Mutating a nanobody against a DUF3883 domain-containing protein

The target, a DUF3883 domain-containing protein or one domain of it: MIESKAIEFVAKYYQNLGYSVIDRQKDNVGYDLLVENSIEKLHIEVKGTSGPDRRFFLSRNERRKSEEIPEWRLALVSSALSKPRMKIYTASEMERAFSFDAKCWECTENNQDTSL

The starting nanobody: QVQLVESGGGLVQAGGSLRLSCAASGNISKYFLVGWYRQTPGSQRELVATIEAVDGSYAGNTNYVDSVKGRFTISGDNAKNTVYLQMSSLKPEDTAVYYCNLKEVDLDTMTAYEYWGQGTQVTVSS

The site centred on a target helix bearing F9, K12, Y13, Y14, N16 and L17, which all three of the nanobody's CDR loops touched. CDR1 and CDR2 also reached the target strand from R85 to I88, while CDR2 and the framework met a patch around the target's I39 and E40. Residues are numbered sequentially along each chain, with no antibody scheme, and mutations always refer to the binder. All structures and binding changes here were computed, and none was measured in the lab.

1. With T50S and V105M, the nanobody was predicted to bind far more weakly than the starting design. T50 in CDR2 had hydrogen-bonded to the target's E40, and V105 in CDR3 had rested against Y13, N16 and L17. The variant could not be placed reliably. Serine keeps a hydroxyl, but methionine may have been too long for valine's space.

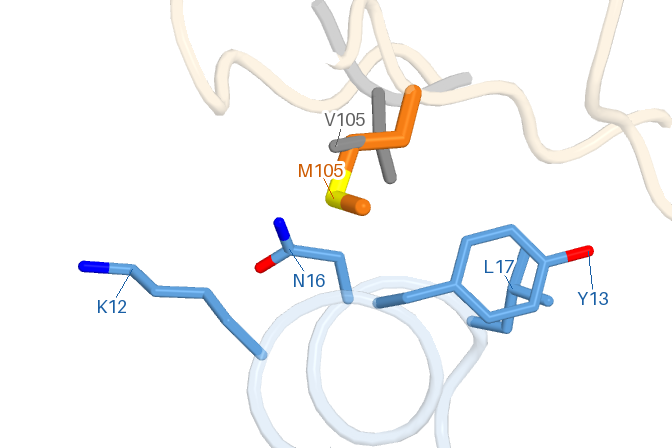
V105M beside target K12, Y13, N16 and L17, with the old side chain gray, the new one orange and the target's residues blue. These views use one predicted model apiece and draw its polar contacts as dashes; only those that persist from model to model count as bonds in the text.

2. L33D and L107E had a strongly negative predicted effect. L33 in CDR1 had covered the target's L17 and Y19, and L107 in CDR3 had covered F9 and Y13. No dependable pose emerged, plausibly because carboxylates give up favorable hydration when pressed against such nonpolar surfaces.

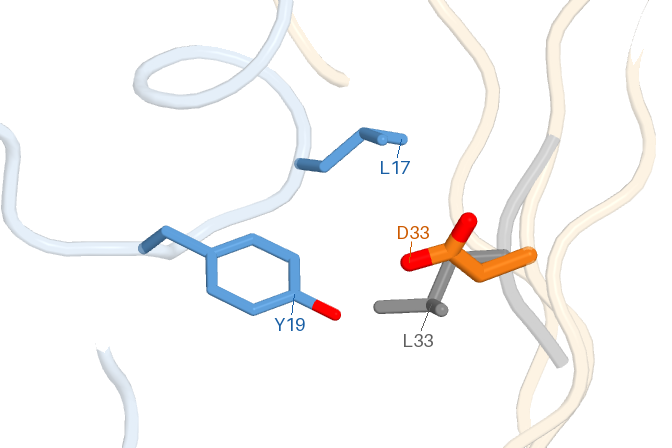
L33D near target L17 and Y19, with the variant laid onto the earlier pose.

3. The variant carrying E52K and K103Y was predicted to bind much more weakly, and it docked differently. E52 in CDR2 had hydrogen-bonded to the target's Y13 and Y14, whereas K52 bonded to the backbone of N16. In CDR3, K103 had lain against L17, while Y103 contacted F9, K12 and Y13. The new contacts apparently did not make up for the lost arrangement.

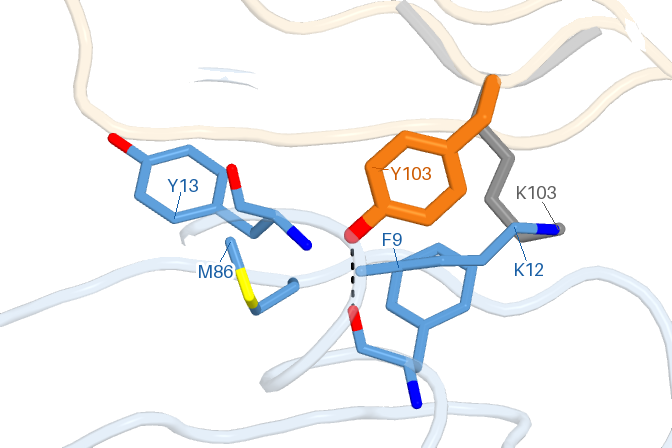
K103Y with target F9, K12, Y13 and M86, the old binder laid onto the new pose.

4. For Y31S with L33D, the predicted effect was large and negative. Y31 in CDR1 had leaned on the target's Y13 and M86 and hydrogen-bonded to the M86 backbone. Losing that ring while charging the side chain next to L17 probably stripped CDR1 of its nonpolar grip, though the resulting pose was too uncertain to tell.

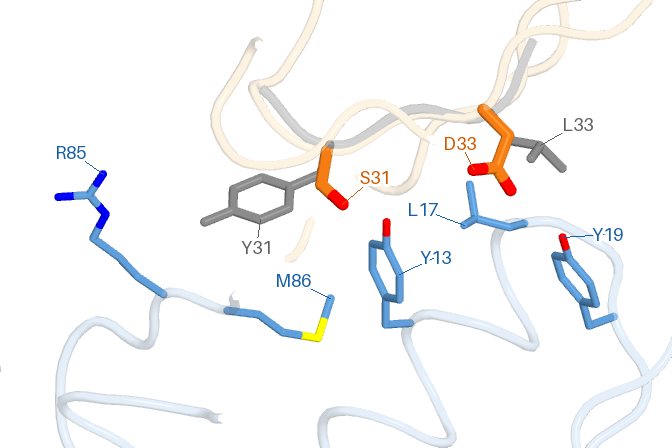
L33D and Y31S laid onto the earlier pose, with target Y13, L17, Y19, R85 and M86.

5. Combining L33K, T50D and V105T gave far weaker predicted binding. There was no trustworthy structure, but each mutation had a possible cost. K33 brought charge to the target's L17 and Y19, D50 put an acid beside the acidic E40, and T105 added a hydroxyl where valine had met Y13 and L17.

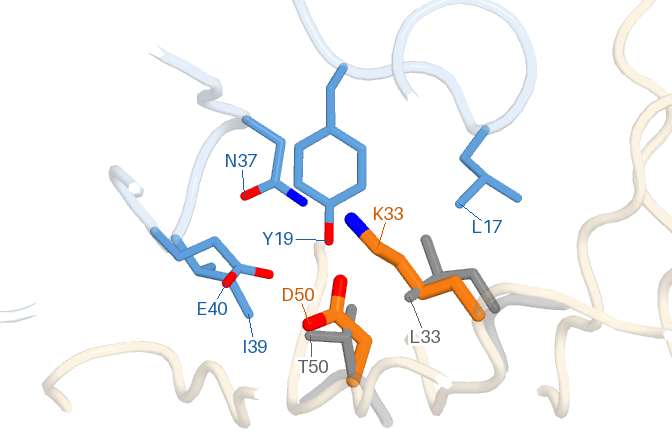
L33K and T50D laid onto the earlier pose, with target L17, Y19, N37, I39 and E40.

6. F32Y, A59Y and L107I together were predicted to bind more tightly, and this variant became the running best. Position 32 in CDR1 only grazed the target before and after. In CDR2, A59 had scarcely reached the target's E93, while the larger Y59 settled against I88. I107 kept leucine's contacts with F9 and Y13 and added R85. Extra packing may explain the gain, but no mutation can be credited alone.

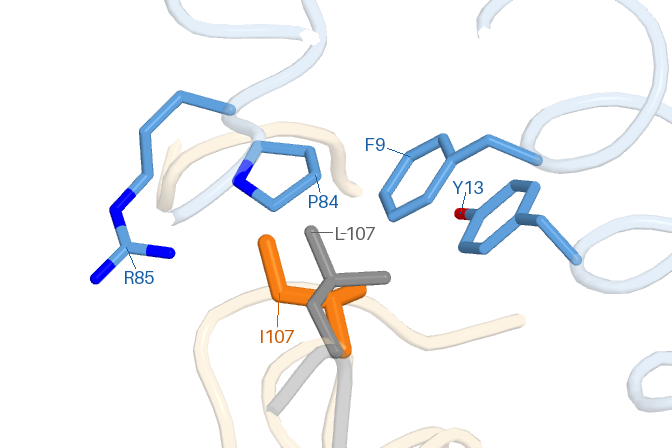
L107I among target F9, Y13, P84 and R85.

7. Adding D55Y and D108T to the new running best had a sharply negative predicted effect. D55 in CDR2 had by then been only loosely in touch with the target, and Y55 gained packing and a hydrogen bond with R85. However, T108 in CDR3 gave up aspartate's salt bridge to that arginine. Y59 also left the target's I88, and I107 left Y13 and R85, so the tyrosine may have disturbed the surrounding fit.

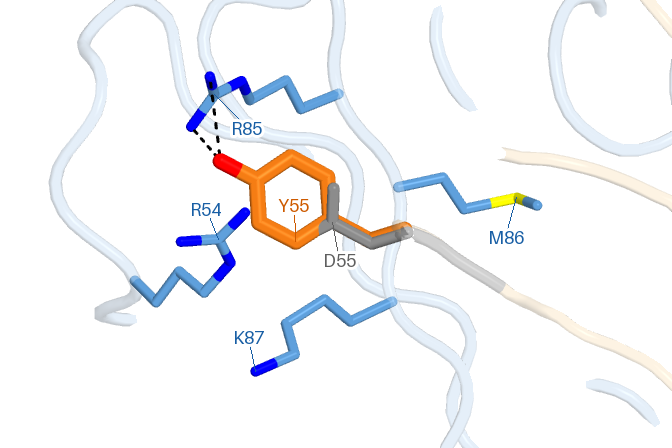
D55Y beside target R54, R85, M86 and K87.

8. Predicted binding was much weaker with Y31W, T50A and V105A, and the complex had no well-defined arrangement. Tryptophan may have crowded the place Y31 held against the target's Y13 and M86. The alanines offered less surface where T50 had come to rest on I39 and where V105 had met the helix.

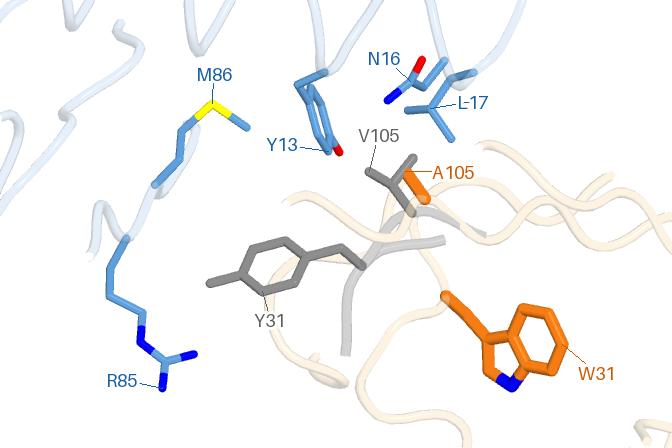
Y31W and V105A with target Y13, N16, L17, R85 and M86.

9. E52D paired with M110G was also predicted to bind far more weakly. M110 in CDR3 had stretched across the target's F9, K12 and Y13, with its backbone hydrogen-bonded to N16. Glycine removes that side chain and loosens a loop, while the shorter D52 might not reach Y13 and Y14. With the docking unresolved, both explanations remained guesses.

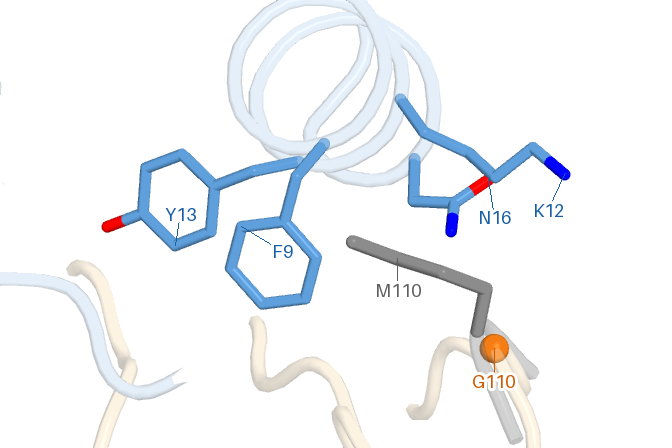
M110G beside target F9, K12, Y13 and N16.

10. The predicted effect of L33K and I107K was heavily negative. L33 had sat on the target's L17 and Y19, and I107 on F9, Y13 and R85. The lysines yielded no convincing complex, echoing the acids in variant 2. This suggested that charge of either sign suited at least one of these spots poorly.

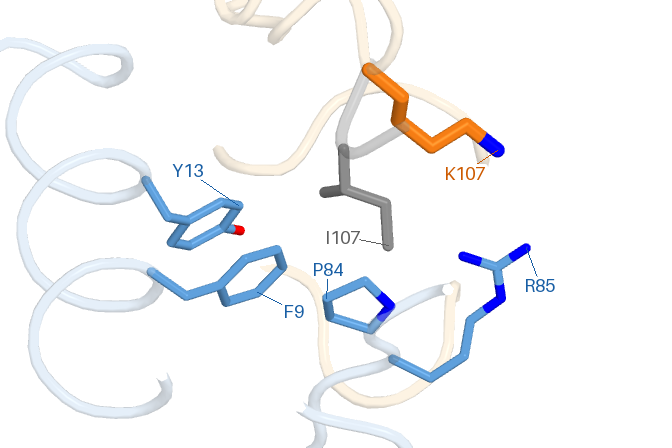
I107K laid onto the earlier pose, with target F9, Y13, P84 and R85.

11. With Y31R and A53I, the binder was predicted to bind far more weakly. R31 still touched the target's Y13 and hydrogen-bonded to the M86 backbone, but it no longer packed against M86. In CDR2, A53 had brushed Y13 and I53 made no lasting contact. Nearby, the binder's E52 lost Y14 and its V54 lost M86, hinting that CDR2 had shifted.

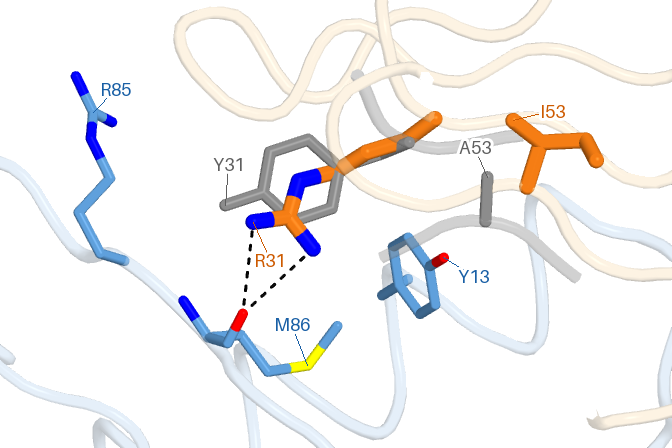
Y31R and A53I near target Y13, R85 and M86.

12. T50R and A53N had a positive predicted effect and were carried forward. Where T50 had packed against the target's I39, R50 formed a salt bridge with E40 and a hydrogen bond with Y19. N53, like alanine, only skimmed Y13. The charge pair was thus the likelier source of the gain, which came despite R50 nearing the target's positive R73 and the binder's N63 losing I39.

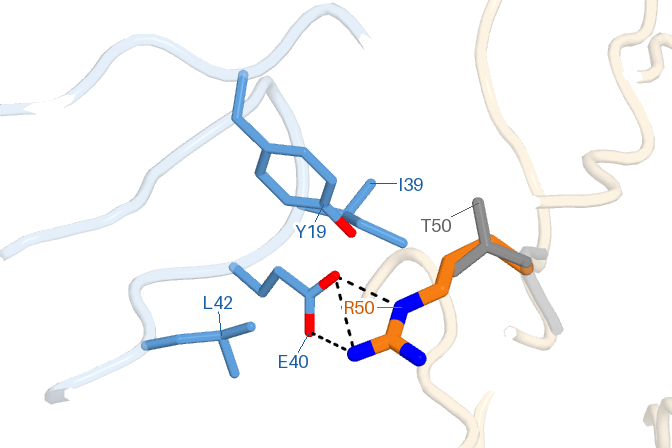
T50R with target Y19, I39, E40 and L42.

13. K103R with D108E left predicted binding essentially unchanged, so the running best stayed. R103 kept lysine's contact with the target's L17 and added a hydrogen bond to the N16 backbone. E108 lost the salt bridge to R85 and merely brushed K83, and I107 slipped off R85. Gains and losses may have cancelled, or none may have mattered much.

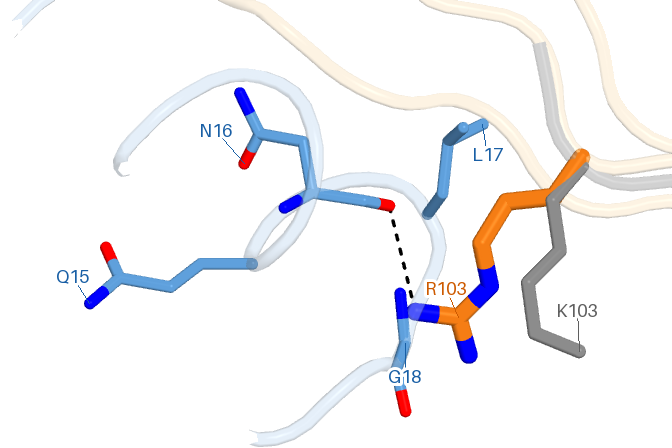
K103R beside target Q15, N16, L17 and G18.

14. The variant with E52H and E104D was predicted to bind more tightly and became the running best. H52 kept the hydrogen bond to the target's Y13, gave up the one to Y14, and nestled against Y13, Y14 and L17. Position 104 in CDR3 had no steady contact either way, so the histidine ring was the more plausible cause. Elsewhere, the binder's D55 gained contact with K87, while L33 and R50 lost Y19 and V105 lost N16.

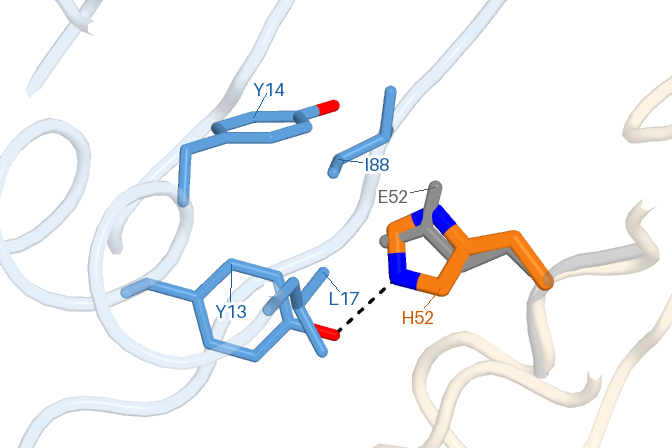
E52H among target Y13, Y14, L17 and I88.

15. H52L and I107L had a negative predicted effect. L52 made no hydrogen bond and only glanced off the target's Y13, L17 and I88, suggesting that nonpolar bulk could not replace histidine's flat, polar ring. L107 held F9 and Y13 but lost R85, and may have shared the blame.

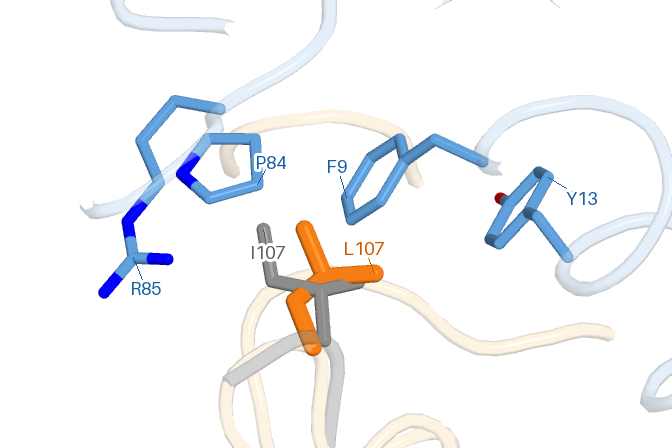
I107L with target F9, Y13, P84 and R85.

The best design overall was variant 14, carrying F32Y, T50R, E52H, A53N, A59Y, E104D and L107I. It was predicted to bind far more tightly than the start, with a confidently modelled interface.

Its sequence: QVQLVESGGGLVQAGGSLRLSCAASGNISKYYLVGWYRQTPGSQRELVARIHNVDGSYYGNTNYVDSVKGRFTISGDNAKNTVYLQMSSLKPEDTAVYYCNLKDVDIDTMTAYEYWGQGTQVTVSS

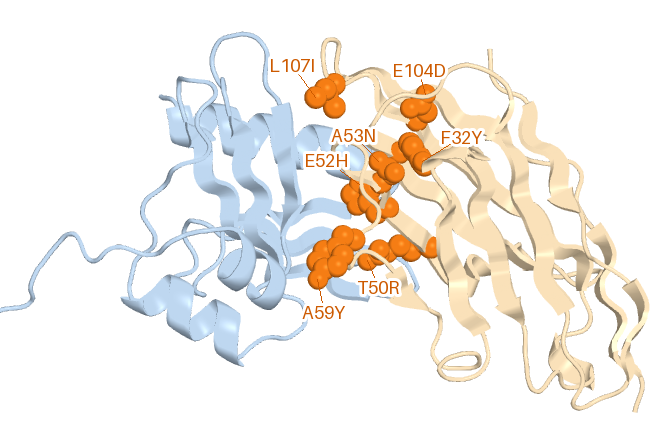
The final complex, with the target pale blue, the binder pale orange and side chains that differ from the start as orange spheres.

What did this target want? Mutations always came in groups, so the lessons for single positions are inferences. The predictions favored nonpolar cover over the target's helix: binder L33 on L17, V105 on Y13 and L17, I107 on F9 and Y13, and M110 across F9, K12 and Y13. They also favored tyrosine at binder position 31, spanning the target's Y13 and M86, and histidine at 52, where a ring could both pack and hydrogen-bond.

Around that core, the predictions favored a long positive side chain at binder position 50 to pair with the target's E40. In the final model, the binder's D55 paired with K87, V54 lay on K87 and I88, and Y59 had moved onto E93, while framework residues L47, N63 and V65 covered I39 and E40. Lysine or arginine at 103 appeared acceptable against L17.

The predictions argued against charge at binder positions 33 and 107, a small or acidic residue at 50, a bulky ring at 55, and removing the side chain at 110. Every variant that replaced Y31 or V105 was predicted to bind far more weakly, so those residues looked safest left alone.